# Mutating a minibinder against a DUF2794 protein

The target is a DUF2794 domain-containing protein from Brevundimonas.

Target sequence: MSMNPHETGPQIGPVFFDRRELDPILKVYGRMVAQGEWRDYAMAGHKDFAEFAVFRRTGDAPAYRIEKRPALQTRQGQWAVIGEGGQVLRRGRDLPQVLRVFDARRFQVVE

Starting binder: GLSPRERFRRLLKAAQAAGVLPPEEPFVDADTDYLADVYFAWRDAVGGSAESATARFSLQEQIEELLQ

All structures and binding effects described here are inferred by computation, not observed in experiments.

## The binder's second helix, loop and strand

What does E51L do in the binder's loop?

Result: The mutant is a far poorer predicted binder than the start, which remains the working design. E51 makes a backbone hydrogen bond with target K47. Leucine could make that bond too, so the contact does not explain why the mutant cannot be placed reliably.

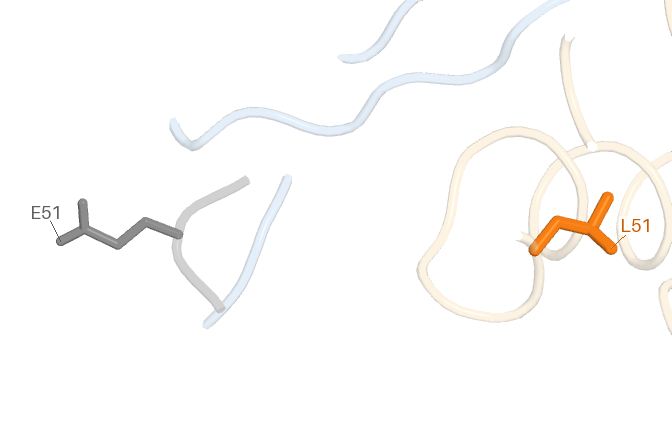
E51L overlaid on the earlier pose, with the old side chain gray and the new orange; target residues, blue in other close-ups, are too distant to appear. These views use one predicted model apiece and draw its polar contacts as dashes; the text counts only contacts that most of the models share.

How do D37E and G47A fare together?

Result: Predicted affinity is higher, and both mutations join the working design. Binder position 37 gives up its salt bridge to target R19, and binder D29 its bridge to target K27. Binder A47 grazes target F16, while binder S52 gains a hydrogen bond to target H46. Alanine may steady the loop, but neither mutation is tested alone.

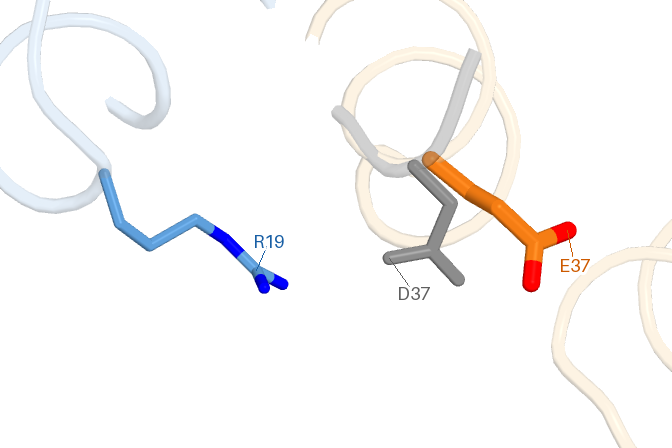
D37E beside target R19.

What comes of E24D with R43H?

Result: Predicted affinity is about the same, and the pair is not kept. Neither acid at binder position 24 holds a target contact. Histidine rests against target F16 as arginine did, suggesting that either can cover this ring, although binder Y39 loses its own contact with it.

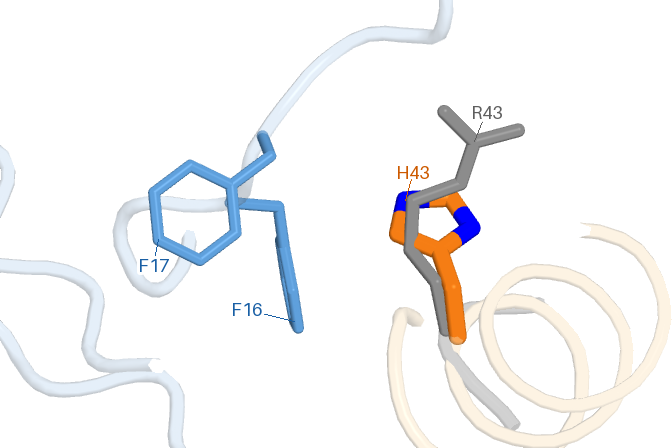
R43H with target F16 and F17.

What happens with V20T, T54G and A55S?

Result: This mutant is far inferior by the score. Binder position 20 stays off the interface, but the strand loses T54's packing against target A44 and A55's backbone bond to target M43. The binder shifts, and its S52 leaves target H46. Flexible glycine may undermine the strand pairing.

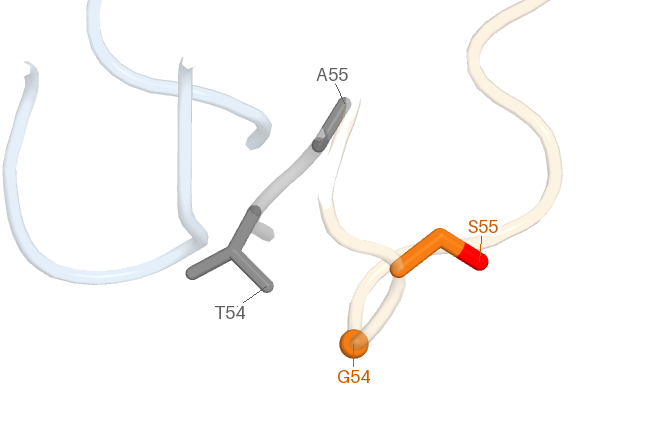
A55S and T54G, with the old binder overlaid on the new pose.

How does the binder respond to V38L, W42F and A53S?

Result: It is expected to be a weaker binder. Binder F42 reaches only target F16, where tryptophan also covered M43 and A44. Binder position 38 loses its faint contacts, position 53 its backbone bond to target G45, and Q62 its hold on target Y41. The responsible mutation is not isolated.

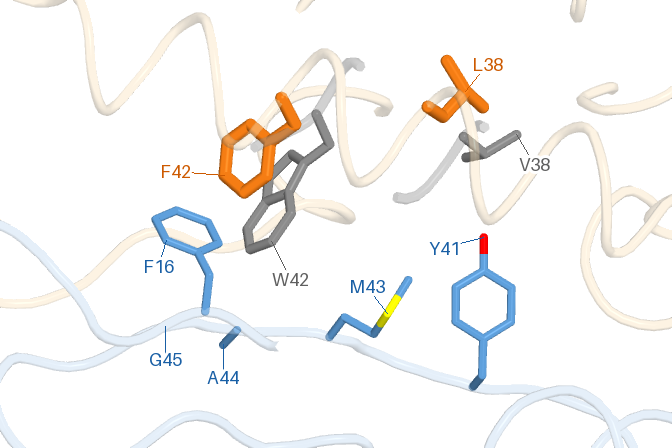
W42F and V38L near target F16, Y41, M43 and A44.

And W42F combined with T54V and F57Y?

Result: The mutant is a better predicted binder and becomes the working design. This time binder F42 covers target F16, M43 and A44, so its fit seems to depend on the accompanying mutations. Binder V54 and Y57 preserve their predecessors' contacts, and valine's preference for strands may help. Binder V38 now packs against target M43, while binder T32 loses target K27.

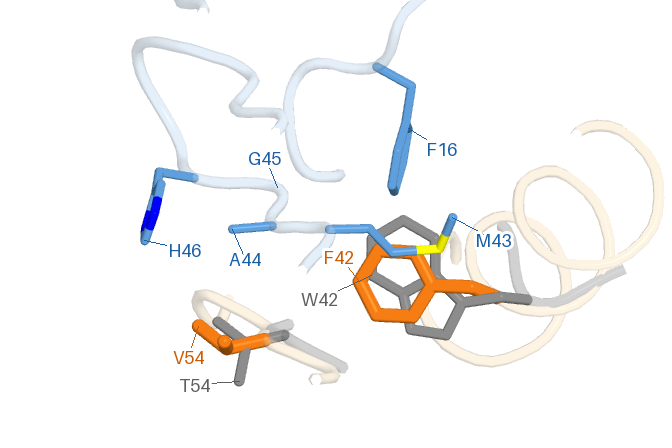
W42F and T54V near target F16, M43 and A44.

What follows from V38T, F40Y and V54L?

Result: Predicted affinity is much lower, with no dependable model of the complex. In the working design, V38 meets target M43, F40 meets target D18, R19 and L22, and V54 meets target A44. Added hydroxyls or the larger leucine could disturb this packing.

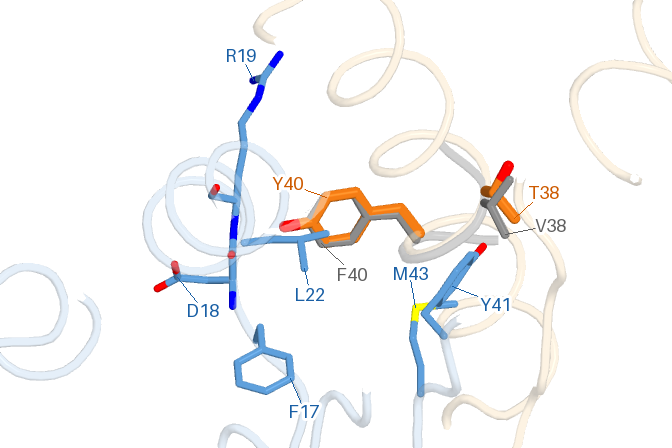
F40Y and V38T with target D18, R19, L22 and M43.

What does R56Y do on its own?

Result: It makes a far poorer predicted binder, whose placement is uncertain. Binder R56 lies against target A42 and F55 and hydrogen-bonds to the backbone of target D60. Tyrosine probably cannot reproduce that combination of flexible reach and charged tip.

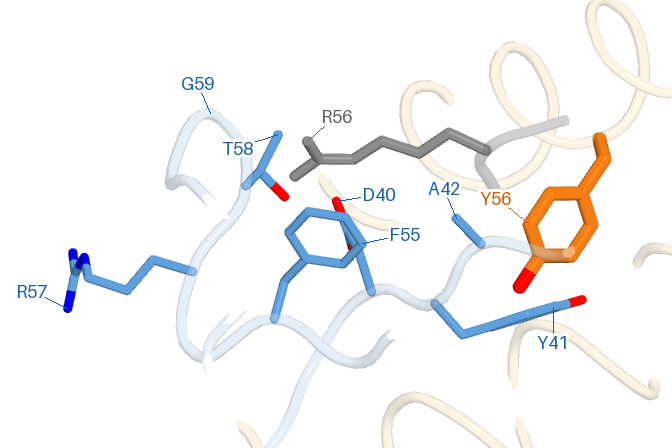
R56Y overlaid on the earlier pose, near target D40, A42 and F55.

How do E24P, F42A and A55G fare?

Result: The mutant is expected to be a much weaker binder, and no reliable pose emerges. Alanine removes the binder ring covering target F16, M43 and A44, while glycine may loosen the backbone pairing with target M43. Binder E24 has no lasting contact, though proline could alter its helix.

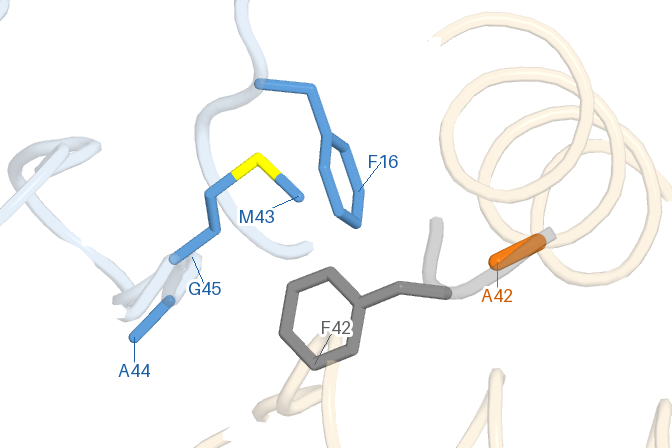
F42A facing target F16, M43 and A44.

## The target's helical face and strand edge

What is the effect of L35F with L59D?

Result: The pair is far inferior by the score and leaves the binding mode unresolved. Binder L35 sits among target L26, Y29 and Y41, where phenylalanine may be too bulky. Binder L59 rests on target V33, a nonpolar partner unlikely to suit aspartate.

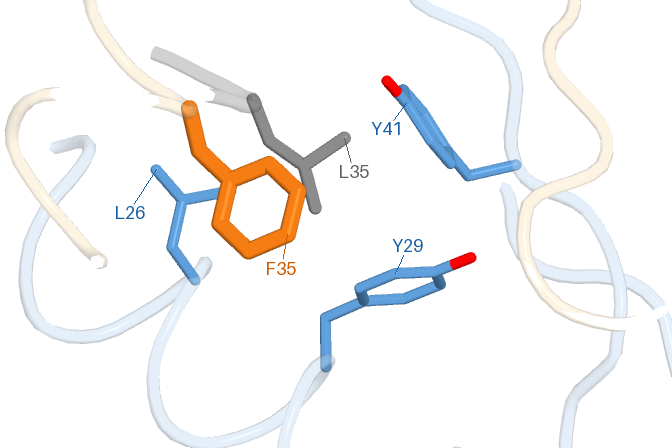
L35F among target L26, Y29 and Y41.

What about T32S and A50L?

Result: Predicted affinity is lower. Binder T32 packs against target L26, which serine only brushes, so the missing methyl group may matter. At binder position 50, leucine loses alanine's faint contact with target I12.

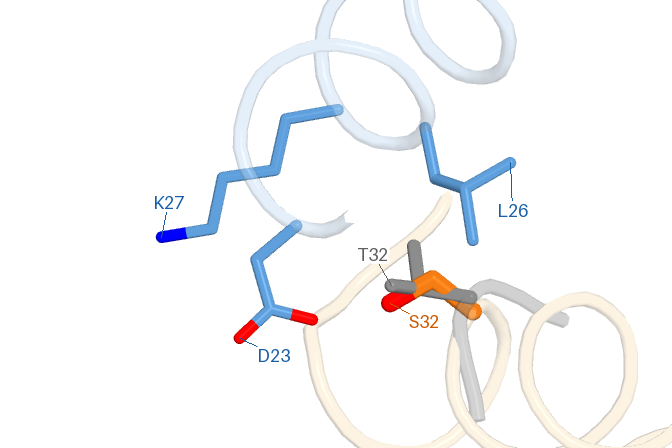
T32S near target D23, L26 and K27.

Where do L35V, A36N and S52F lead?

Result: They give a far poorer predicted binder with no trustworthy pose. Valine may underfill the space beside target L26, Y29 and Y41. Asparagine replaces a small side chain lying against target R19, and phenylalanine lacks the hydroxyl that serine offers target H46.

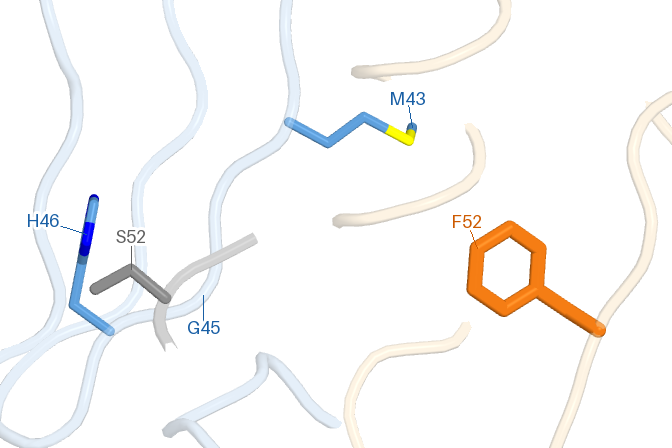
S52F overlaid on the earlier pose, near target M43, G45 and H46.

What does S58L do just past the binder's strand?

Result: Predicted affinity is much lower, and the complex becomes uncertain. Binder S58 only skims target D40, so direct contact explains little. A small polar residue may suit this turn into the third helix.

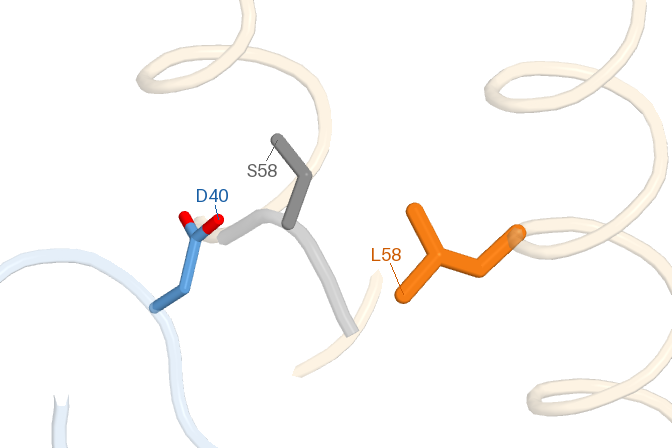
S58L overlaid on the earlier pose, beside target D40.

How does D29N fare alongside A55L?

Result: The mutant is far inferior by the score and cannot be positioned with confidence. Binder D29, again salt-bridged to target K27 in the working design, loses its charge. Leucine at binder position 55 may crowd the backbone pairing with target M43.

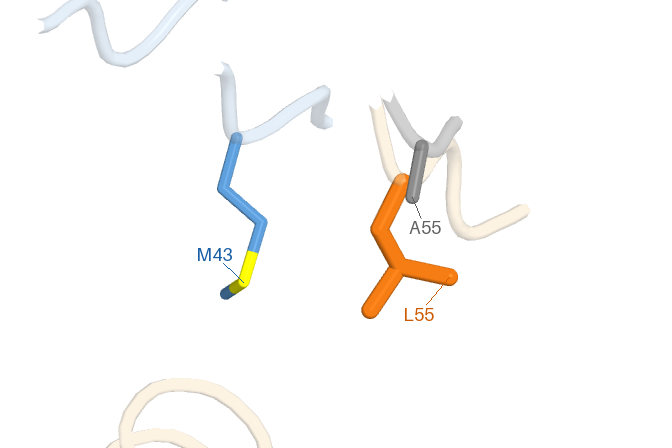
A55L next to target M43.

What changes with D33E and L35M?

Result: A much weaker binder is expected. Methionine retains leucine's contacts with target L26, Y29 and Y41. However, target R19 loses both its salt bridge to binder position 33 and its packing with binder A36, and binder R56 loses its bond to target D60. Either mutation could be responsible.

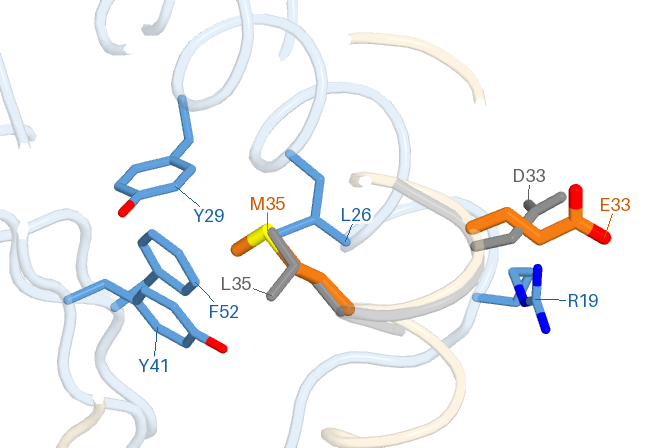
L35M and D33E with target R19, L26, Y29 and Y41.

## The rim of the interface

What do E24Q, S58A and L59E do together?

Result: Predicted affinity is far lower, without a credible pose. Binder positions 24 and 58 have little or no contact to lose. L59E again replaces the nonpolar partner of target V33 with an acid, a plausible but unisolated cause.

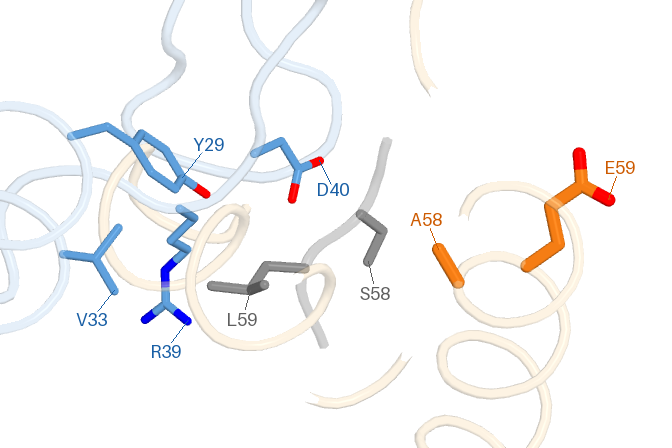
L59E and S58A overlaid on the earlier pose, near target Y29, V33 and D40.

What happens with E24D alone?

Result: The mutant is a far poorer predicted binder. Neither acid engages the target steadily, and binder T32 and Q60 even gain contacts with target K27 and R39, respectively. The contacts do not explain the drop, which was absent when E24D accompanied R43H in an earlier working design.

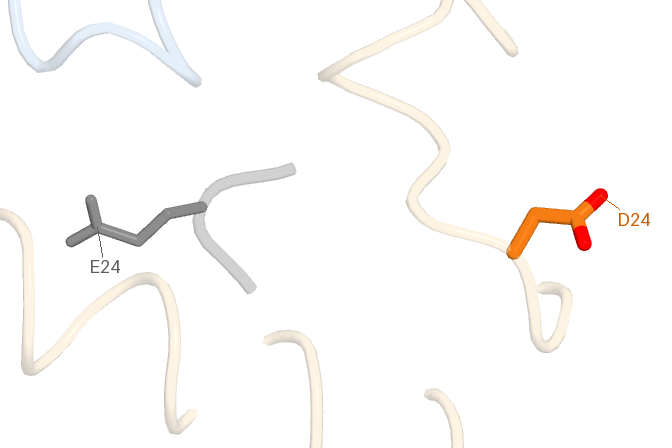
E24D, with the old binder overlaid on the new pose.

How about R43A, A47W and L59I?

Result: This combination is far inferior by the score, and its placement is doubtful. Alanine removes the long side chain lying on target F16, tryptophan may crowd the loop near target P14 and F16, and isoleucine changes the shape presented to target V33.

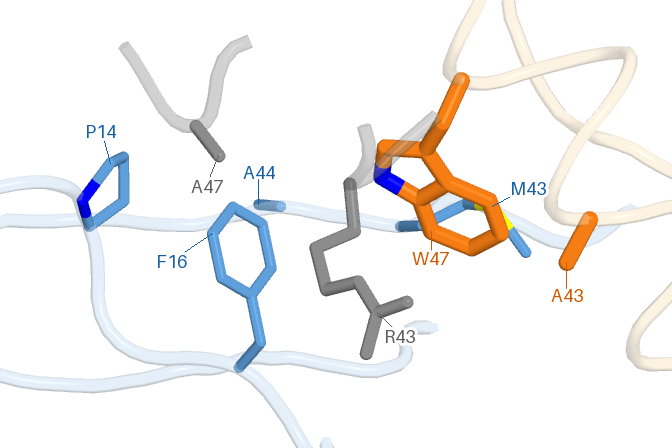
A47W and R43A overlaid on the earlier pose, near target P14 and F16.

What does D31L do in the binder's second helix?

Result: Predicted affinity is much higher, and the mutation is kept. Aspartate only brushed target G30, whereas leucine packs against target Y29. Binder E24 and F27 also gain contact with target A34, and binder V28 with target K27. Replacing a charge with a nonpolar side chain probably lets the helices settle closer together.

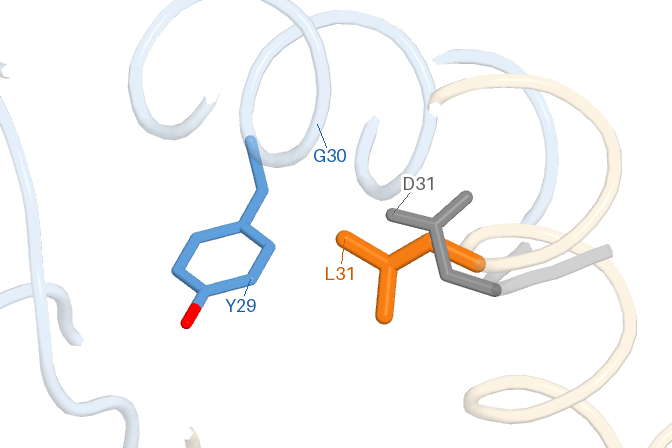
D31L beside target Y29 and G30.

## The whole interface

The best design carries D31L, D37E, W42F, G47A, T54V and F57Y, and is a far better predicted binder than the start, with a confidently modelled interface.

Final binder: GLSPRERFRRLLKAAQAAGVLPPEEPFVDALTDYLAEVYFAFRDAVAGSAESAVARYSLQEQIEELLQ

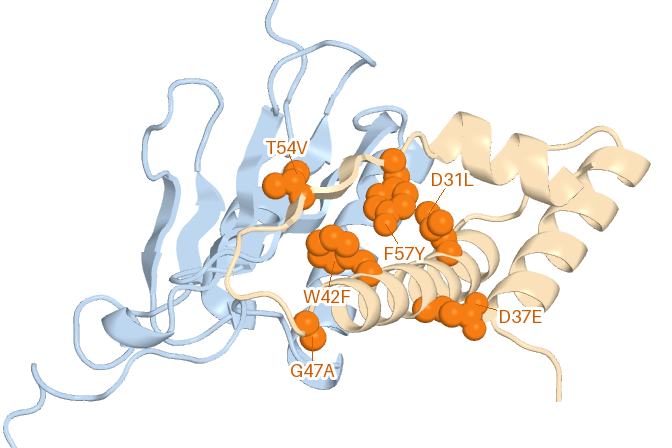
The final complex, with the target pale blue, the binder pale orange and the mutated side chains as orange spheres.

The predictions favor nonpolar cover for the target helix bearing L26, Y29 and V33. The clearest evidence is for leucine at binder position 31, which sits alongside binder F27, T32, L35 and L59. Binder aromatics Y39, F40 and F42, supported by V38, R43 and V46, cover the patch around target F16, L22 and M43.

They also favor a strand whose residues 53, 55 and 57 pair with the backbone of target G45, M43 and Y41. The best design has alanines at 53 and 55, a β-branched residue at 54 and an aromatic at 57. Polar contacts complete the site: binder D29 with target K27, binder S52 with target H46, binder R56 with target D40, and binder Q62 with target Y41.

In the binder, the predictions disfavor leucine at 51 or 58, tyrosine at 56 and, depending on context, aspartate at 24, so even positions with little contact can be sensitive. Glycine in the strand, acids at 59 and replacements for L35 also look unfavorable, though that evidence comes only from combined mutations.